Antibody Fv design against a bacterial microcompartment protein

A glutamate stands out at this site, a charged side chain on a stretch of strands otherwise rich in leucine and valine. The target is a bacterial microcompartment protein homohexamer, and the binder is an antibody Fv. Structures and effects on binding all come from prediction, so they are plausible estimates rather than measurements.

Target sequence: MGDALGLIETQGLVACIEAADAMCKAANVELIGYENVGSGLVTAMVKGDVGAVKAAVESGLEAAQRVGTVVTSLVIARPHNDIQKIVAQYKVTE

Starting design: VH: QVQLVQSGPEVKKPGTSMKISCKASGFLLKLHAIQWVRQARGQRLEWIGWIFLGDGKTNYAQKFQERVTITRDMSTSTAYMELSSLRSEDTAVYYCAASYFTVNQFIYWGQGTLVTVSS VL: DIQMTQSPSSLSASVGDRVTITCRASQSIDDELNWYQQKPGRAPKLLIYAADDLLSGVPSRFSGSGSGTDFTLTISSLQPEDFATYYCQQDEELPLTFGQGTKLEIK

Computed backbone of the complex, before any changes:
Amino acid sequence: MGDALGLIETQGLVACIEAADAMCKAANVELIGYENVGSGLVTAMVKGDVGAVKAAVESGLEAAQRVGTVVTSLVIARPHNDIQKIVAQYKVTE
Amino acid sequence: QVQLVQSGPEVKKPGTSMKISCKASGFLLKLHAIQWVRQARGQRLEWIGWIFLGDGKTNYAQKFQERVTITRDMSTSTAYMELSSLRSEDTAVYYCAASYFTVNQFIYWGQGTLVTVSS
Amino acid sequence: DIQMTQSPSSLSASVGDRVTITCRASQSIDDELNWYQQKPGRAPKLLIYAADDLLSGVPSRFSGSGSGTDFTLTISSLQPEDFATYYCQQDEELPLTFGQGTKLEIK
């Protein structure tokens, strides 16, 4: 599993869940988690090889846009260690 | 709706300080850095520094290290950039911008603040 | 510091033209190269990141290519709204540095 990071930030949880589901179905990526700060904004994150992450984000963006508003989508091909430390604070709740 | 709204233009005398605010909304603040750049008339953009809103860590270009302070107030969703010991060469439009984490890709931009330094 | 040099400094073109702008880094920056569009009196707008990744919402007529030291921004069929100044920016190392810009004008 590669170190590339993909993220989709949405207005509202429903669009973010749709993005996460589509990302994981579209490619071999690992869902890292979500962040939500009571504002109604939610970010879903995945990691994997850069090609897989790009495909996942493309599919997730399309899925999220069908049901809601996407604030941003981004692929980070080679996240620096500082970014990896920040991301390590996120976990998918079992 | 993503917004970065900056404070208004300033006219300053050499040797004084200026402080610009940048109020952010519409994105998850703690996952973003606020970047500061400036652009003098007819010149290229020049990076000043960033603050990561999640933990308050800063990074400054060496050129500005002795004169710049970047801060945040998470209760008002506002970042600040203060530049001291102003010179006429500091006359420029100052922008805040946001990047996800510290990836240094400037996704969202404020409207800019003109700071004029003249005698 | 990594110096970024753009070519040409200015360019005149007609609607429908294919336009190519280049950016050269003074040392290898792998693919850590971003492209911005700036219209007069406005803040820059990110178009392309990581040399060739198109930001969501940017028209597909924009494309980027290159790695190492030589990079290209291409507009495949120029539209009236594309007349602006374009900047490259490296994010391989601090301090972040920008090219001097390429002004694209209507012919």
């Amino acid at each position: 599993m590669g170190d590339a990071l993909g993220l989709i930030e949405t207005q509202g949880l429903v669009a973010c869940i749709e993005a996460a589901d589509a990302m994981c179905k579209a490619a071999n990526v690992e869902l890292i988690g979500y962040e939500n700060v009571g504002s109604g904004l939610v970010t879903a994150m995945v990691k994997g090889d850069v090609g897989a992450v790009k495909a996942a984000v493309e599919s997730g963006l399309e899925a999220a846009q069908r049901v809601g508003t996407v604030v941003t989508s981004l692929v980070i091909a080679r996240p620096h260690n500082d970014i990896q430390k920040i991301v390590a604070q996120y976990k998918v709740t079992e | 709706q993503v917004q970065l709204v900056q404070s208004g233009p300033e006219v300053k005398k050499p040797g004084t300080s200026m402080k610009i605010s940048c109020k952010a909304s519409g994105f998850l603040l703690k996952l973003h850095a606020i970047q500061w750049v400036r652009q003098a008339r007819g010149q290229r953009l020049e990076w000043i520094g960033w603050i990561f809103l999640g933990d308050g860590k800063t990074n400054y270009a060496q050129k500005f290290q002795e004169r710049v302070t970047i801060t945040r107030d998470m209760s008002t969703s506002t970042a600040y950039m203060e530049l001291s010991s102003l010179r006429s060469e500091d006359t420029a439009v100052y922008y805040c911008a946001a990047s996800y984490f510290t990836v240094n890709q400037f996704i969202y931009w404020g409207q800019g603040t003109l700071v004029t330094v003249s005698s | 510091d990594i110096q970024m040099t753009q070519s040409p400094s200015s360019l005149s073109a007609s609607v429908g033209d294919r336009v190519t702008i280049t950016c050269r880094a003074s040392q290898s920056i792998d693919d850590e190269l971003n492209w911005y569009q700036q219209k007069p009196g406005r803040a820059p707008k990110l178009l392309i990141y990581a040399a060739d990744d198109l930001l969501s919402g940017v028209p597909s007529r924009f494309s980027g290519s290159g790695s190492g030291t030589d990079f290209t921004l291409t507009i495949s069929s120029l539209q009236p709204e594309d007349f602006a100044t374009y900047y490259c920016q490296q994010d391989e190392e601090l301090p972040l540095t920008f090219g001097q810009g390429t002004k694209l004008e209507i012919k």

Numbering runs sequentially along each chain. Binder residues are marked VH or VL, and all others belong to the target. Each trial alters the reference, meaning the best design so far, and is compared with it.

Trial 1. With arginine in place of VH Leu31 and leucine in place of VH Tyr108, binding is predicted to deteriorate sharply. In the reference, VH Leu31 in CDR-H1 rests against Glu35, Thr43 and Tyr90, while VH Tyr108 in CDR-H3 hydrogen-bonds to the Val71 backbone. The variant has no reliable placement on the target. Burying a charge or losing the tyrosine's hydrogen bond could each be costly.

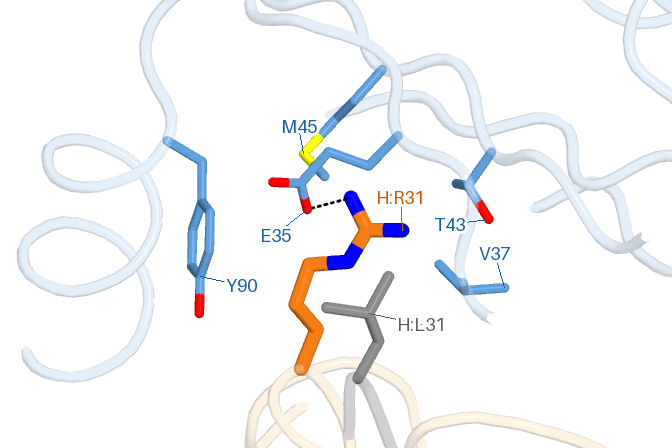
Arginine in place of VH Leu31 near Glu35, Thr43 and Tyr90, with the old side chain gray, the new one orange and target residues blue. In every panel, a dashed line is a polar contact in that particular model; the text counts only contacts that most of the models share.

Trial 2. Asparagine in place of VH Lys30 brings a large decline in predicted affinity. This CDR-H1 lysine lies along Glu35 and Val37 and forms a salt bridge with Glu35. Asparagine is shorter and neutral, so it probably cannot fill either role, and the complex becomes uncertain.

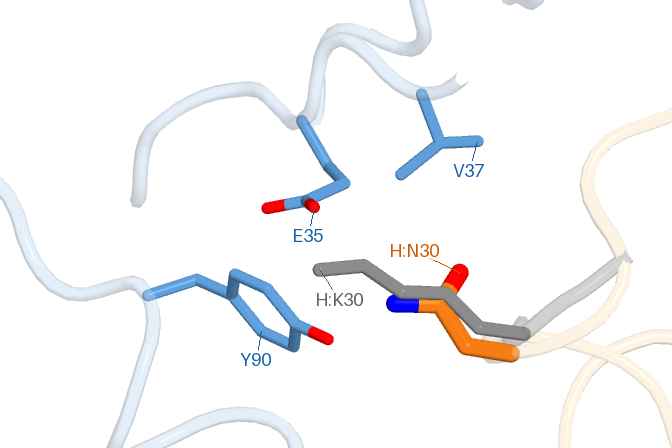
Asparagine in place of VH Lys30, with Glu35, Val37 and Tyr90.

Trial 3. The complex bearing methionine in place of VH Leu28 is likely far looser than the reference. This CDR-H1 leucine nestles among Glu9, Glu35, Val37, Leu41 and Val42, and its backbone hydrogen-bonds to Glu9, the glutamate on the strands. Methionine keeps the hydrophobic character, yet no dependable binding mode emerges. The contacts do not explain so large an effect.

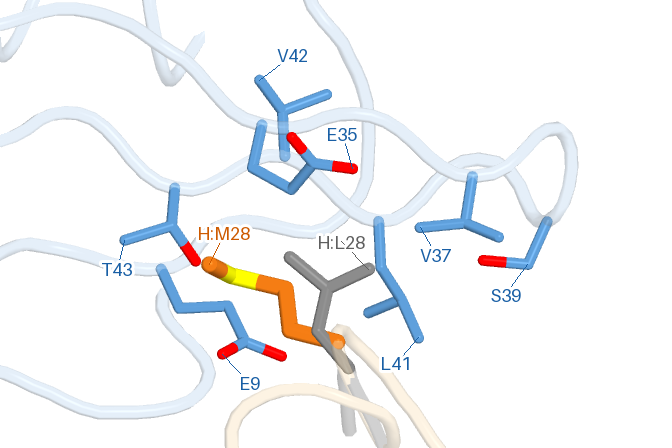
Methionine in place of VH Leu28, overlaid on the reference pose near Glu9, Val37 and Leu41.

Trial 4. In silico, affinity falls steeply with aspartate in place of VH Gly26 and tyrosine in place of VH Leu31. VH Gly26, in CDR-H1, only grazes Leu41 and Val71. The variant finds no settled position. Aspartate may strain the loop, or the ring may crowd the leucine's place by Thr43 and Tyr90.

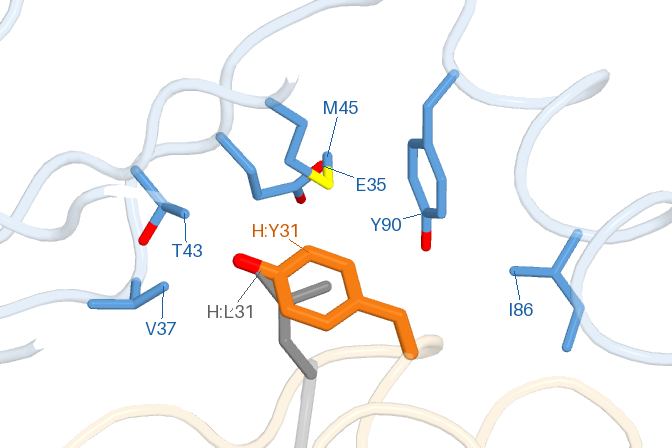
Tyrosine in place of VH Leu31, with Glu35, Thr43 and Tyr90.

Trial 5. For tyrosine in place of VH Gly26 and leucine in place of VH Ile107, the prediction is much weaker binding. VH Ile107 in CDR-H3 leans on Leu74 in the reference, but the variant's contacts cannot be read with confidence. Adding a ring where there was no side chain is the more drastic change, though neither is tested alone.

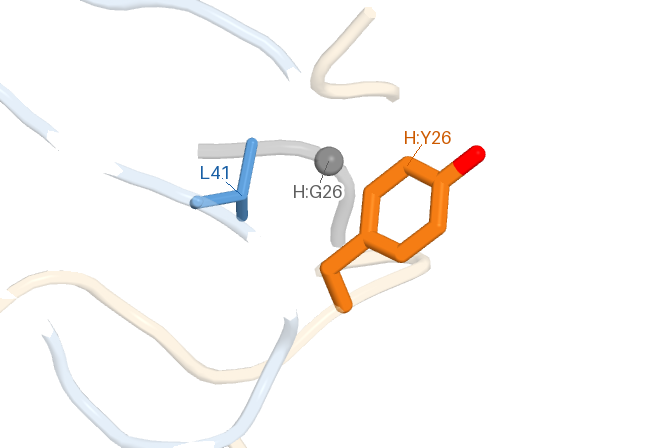
Tyrosine in place of VH Gly26, overlaid on the reference pose beside Leu41.

Trial 6. Lysine in place of VH Tyr100, with methionine in place of VL Asp30, lowers computed affinity greatly. The CDR-H3 tyrosine covers Leu7, Glu9, Thr72 and Leu74 and hydrogen-bonds to Glu9 and Thr43, while the CDR-L1 aspartate pairs with Arg78. No trustworthy complex results. Lysine complements Glu9 in charge, but probably cannot replace a ring that serves both greasy and polar neighbours.

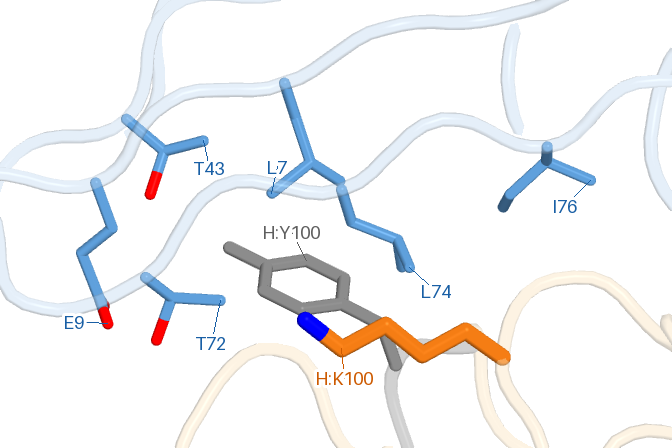
Lysine in place of VH Tyr100, with Leu7, Glu9, Thr43 and Leu74.

Trial 7. The complex is likely tighter with threonine in place of VH Val103 and glycine in place of VL Asp91. Threonine, similar in shape to valine, keeps the CDR-H3 contacts with Ile76 and Ile83. The CDR-L3 aspartate had no lasting target contact, and glycine just brushes His80. VL Glu92 gains a salt bridge with Arg78, while VH Leu28 loses touch with Glu35. Removing the aspartate may let CDR-L3 settle better, but the credit cannot be divided. Both changes enter the reference.

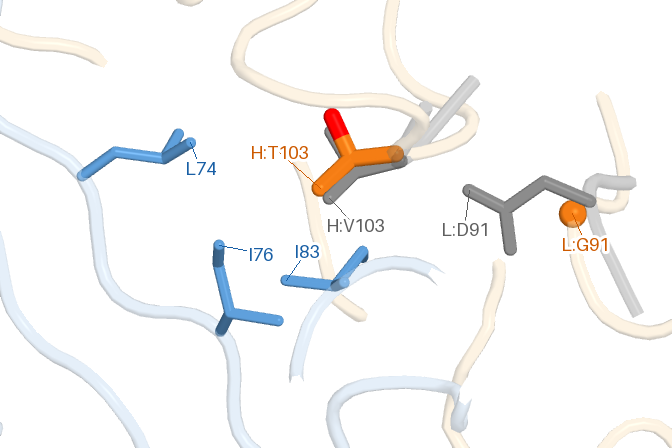
Threonine in place of VH Val103 and glycine in place of VL Asp91, with Leu74, Ile76 and Ile83.

Trial 8. Modelled affinity drops far below the reference with leucine in place of VH Gly26. The glycine's slight contact with Leu41 and Val71 gives way to an unresolved complex. This change stands alone, and aspartate and tyrosine also belong to much poorer variants, so the loop may need a backbone shape that glycine adopts most easily.

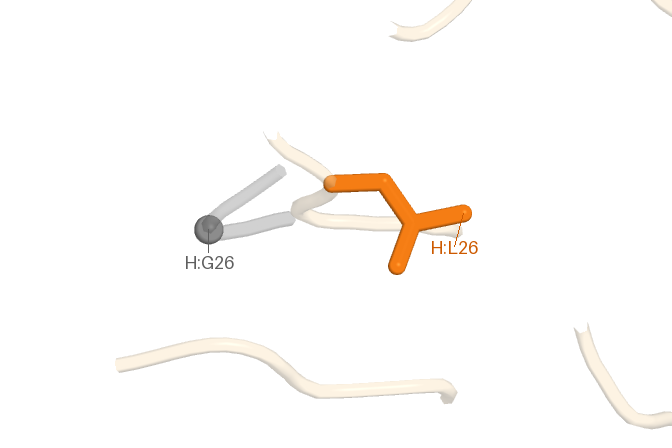
Leucine in place of VH Gly26, overlaid on the reference pose, with no target residue close enough to show.

Trial 9. Methionine in place of VH Leu28, now on the updated reference, is predicted to weaken binding severely. The leucine holds its backbone bond to Glu9 and sits against Val37, Leu41 and Val42. As in trial 3, the methionine variant cannot be placed reliably, and the contacts offer no clear reason.

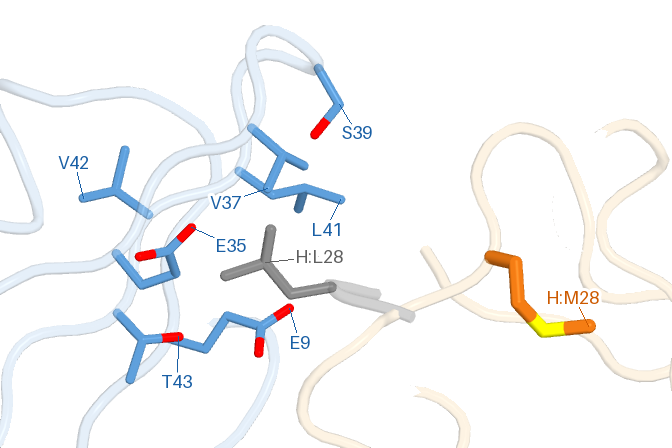
Methionine in place of VH Leu28, overlaid on the reference pose near Glu9, Leu41 and Val42.

Trial 10. Methionine in place of VH Leu28, isoleucine in place of VH Gln105 and glutamate in place of VL Asp30 together raise predicted affinity. Methionine retains the backbone bond to Glu9 and contact with Leu41 and Val42, gaining Glu35 while giving up close contact with Glu9 and Val37. VH Ile105 in CDR-H3 only skims Leu74, as glutamine did, and VL Glu30 preserves the Arg78 salt bridge. Since methionine alone fares badly, its effect seems to depend on the accompanying changes, in a way the contacts do not reveal. All three are carried forward.

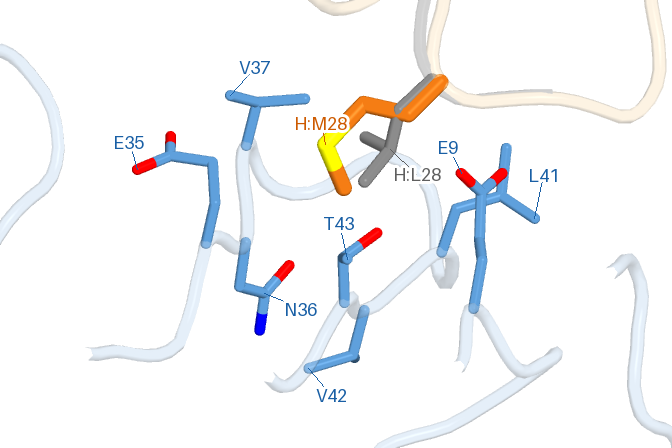
Methionine in place of VH Leu28, with Glu9, Glu35, Leu41 and Val42.

Trial 11. With arginine in place of VH Tyr108, the complex is likely much looser. By now the tyrosine only brushes Val71 and Thr72. Arginine adds a salt bridge to Glu9 and a hydrogen bond to Thr72, while VH Lys30 slips off Val37. The new bonds may not repay the cost of stripping water from a charged group, or the tyrosine may support the antibody's own structure.

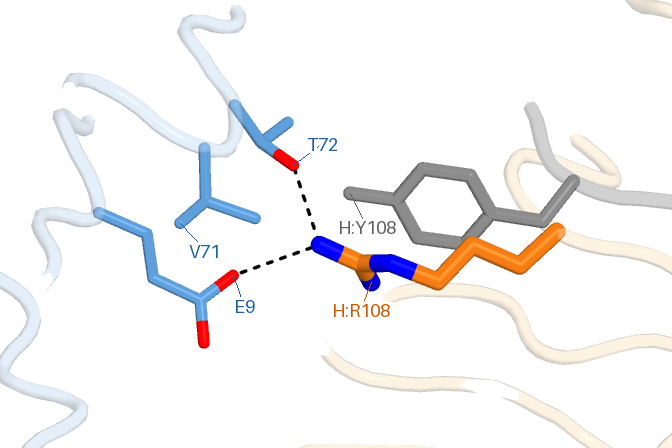
Arginine in place of VH Tyr108, with Glu9, Val71 and Thr72.

Trial 12. In silico, alanine in place of VL Glu30 leaves affinity on par with the reference. The salt bridge to Arg78 disappears and alanine scarcely reaches that residue, while VH Ile107 gains contact with Leu74. Nearby acids such as VL Asp31 may be enough for Arg78. The reference keeps its glutamate.

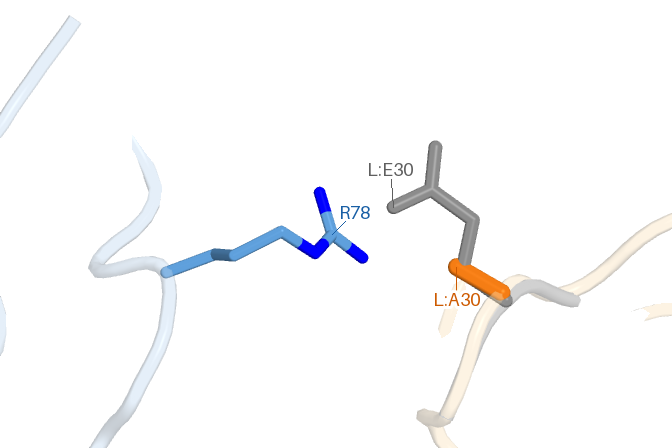
Alanine in place of VL Glu30, beside Arg78.

Trial 13. With isoleucine in place of both VH Met28 and VH Lys30, and glycine in place of VH Leu31, binding is expected to deteriorate greatly. All three original residues touch Glu35, and the variant has no convincing position on the target. It removes the lysine's charge and the side chain that meets Thr43 and Tyr90. The result agrees with trial 2, though no single change can be blamed.

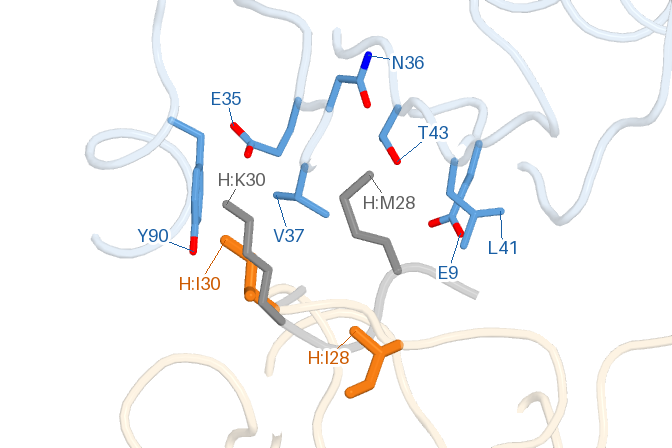
Isoleucine in place of VH Met28 and VH Lys30, overlaid on the reference pose near Glu9, Glu35, Val37 and Leu41.

Trial 14. Phenylalanine in place of VH Thr102 causes a large decline in computed affinity. The CDR-H3 threonine only grazes Asp82 and Ile83. The ring reaches Leu5, Leu7, Ile76, Pro79 and Ile86, and the backbone bonds to His80. VH Tyr100 gains Leu74 and VL Gly91 also bonds to His80, but VH Lys30 loses Val37, VH Leu31 loses Glu35 and VH Phe52 loses Ile86. Accommodating the ring apparently shifts the binder at the expense of CDR-H1 and CDR-H2.

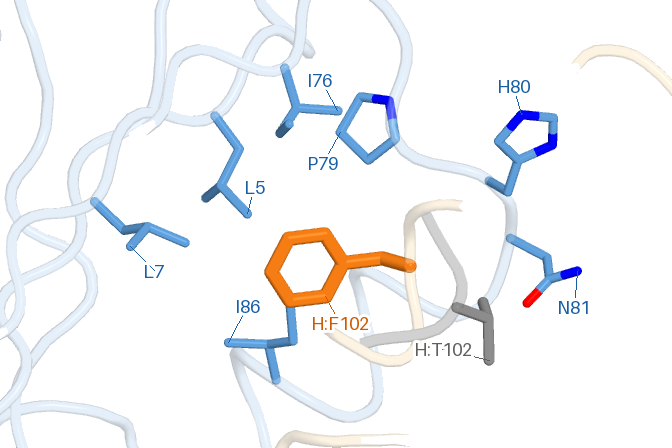
Phenylalanine in place of VH Thr102 near Leu5, Leu7, Ile76 and Ile86, with the old binder overlaid on the new pose.

Trial 15. The complex bearing isoleucine in place of VL Ser56 is likely tighter. This CDR-L2 serine makes only glancing contact with Leu61, Gln65 and Ser73. Isoleucine settles against Leu61 and Val70, and VH Met28 gains Thr43. The benefit probably comes from covering a hydrophobic patch at the edge of the site without displacing other contacts. The change joins the reference.

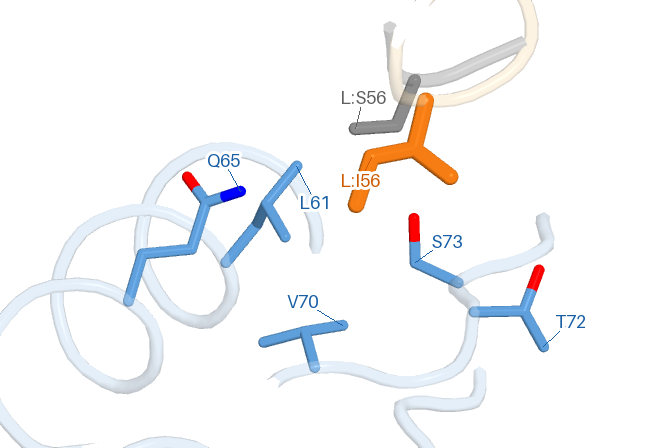
Isoleucine in place of VL Ser56, with Leu61, Gln65 and Val70.

Trial 16. Modelled affinity falls sharply with isoleucine in place of VH Phe101, lysine in place of VH Ile105 and serine in place of VL Asp53. The CDR-H3 phenylalanine fills a hydrophobic pocket formed by Leu7, Ile76, Ile83, Ile86 and Val87. VH Ile105 lies near Leu74, and VL Asp53 in CDR-L2 pairs with Lys54. The variant's placement is unreliable. An underfilled pocket, a charge beside a leucine and a lost salt bridge could all contribute.

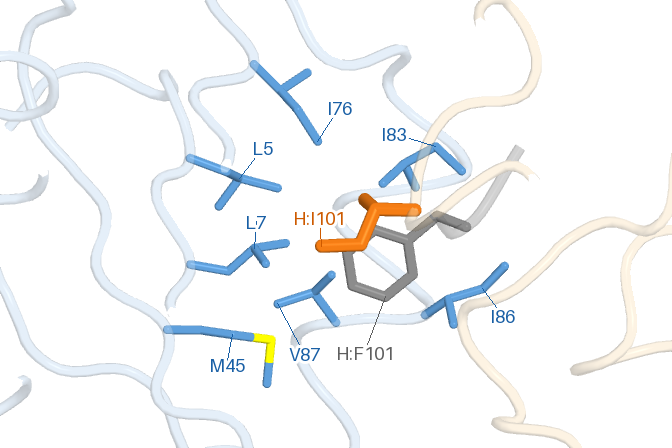
Isoleucine in place of VH Phe101, with Leu7, Ile76, Ile83, Ile86 and Val87.

Trial 17. With aspartate in place of VH Gly26 and tryptophan in place of both VH Phe27 and VH Tyr108, the prediction is far weaker binding. All three originals touch the target only lightly. VH Asp26 and VH Trp27 now make backbone hydrogen bonds with Ser39, and the latter rests on Ser39 and Leu41. VH Trp108 meets Val71 and Thr72, and VH Tyr100 gains Leu74. However, VH Met28 loses its bond to Glu9 and its contacts with Glu35 and Leu41, suggesting that CDR-H1 has been pulled out of position.

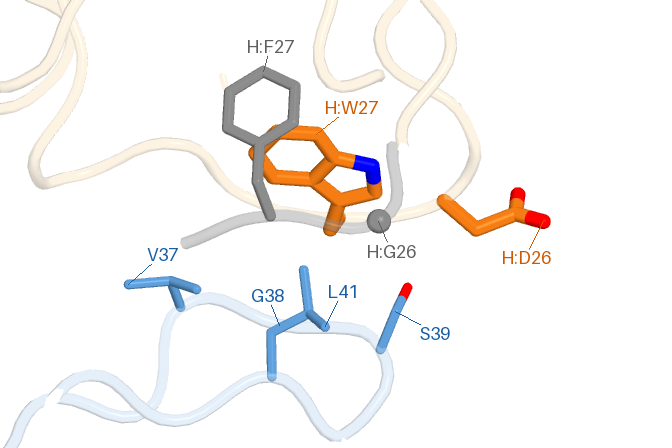
Tryptophan in place of VH Phe27 and aspartate in place of VH Gly26 near Val37, Ser39 and Leu41, with the old binder overlaid on the new pose.

The best design overall comes from trial 15. It carries VH Met28, Thr103 and Ile105 with VL Glu30, Ile56 and Gly91. Its interface is confidently modelled, and it is predicted to bind far better than the starting design.

Final design: VH: QVQLVQSGPEVKKPGTSMKISCKASGFMLKLHAIQWVRQARGQRLEWIGWIFLGDGKTNYAQKFQERVTITRDMSTSTAYMELSSLRSEDTAVYYCAASYFTTNIFIYWGQGTLVTVSS VL: DIQMTQSPSSLSASVGDRVTITCRASQSIEDELNWYQQKPGRAPKLLIYAADDLLIGVPSRFSGSGSGTDFTLTISSLQPEDFATYYCQQGEELPLTFGQGTKLEIK

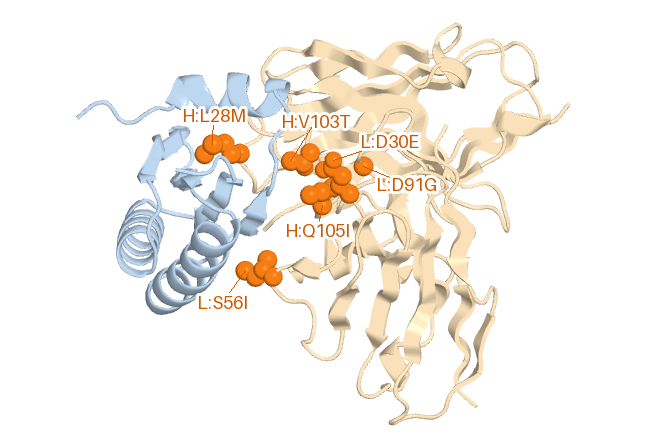
The final complex, with the target pale blue, the binder pale orange and side chains that differ from the start shown as orange spheres.

The predictions favor a binder that holds the strands with both CDR-H1 and CDR-H3. In CDR-H1, that means glycine at VH 26, a positive side chain at VH 30 for Glu35, and leucine at VH 31 against Tyr90. VH 28 takes a hydrophobic residue with its backbone bonded to Glu9, though methionine is favored only alongside the other changes of trial 10. In CDR-H3, the favored designs keep VH Tyr100 bonded to Glu9 and Thr43 and VH Phe101 in the hydrophobic pocket, although neither is tested alone.

On the light chain, the predictions favor a hydrophobic side chain at VL 56 for Leu61 and Val70. The final design also has VL Tyr49 against Leu74 and the Val75 backbone, and acids facing Lys54 and Arg78, of which the one at VL 30 appears dispensable. Changes to avoid are a side chain at VH 26, loss of the VH Lys30 charge, a bulky ring at VH 102 and arginine at VH 108. Added contacts accompany weaker predicted binding whenever they come with a loosened CDR-H1.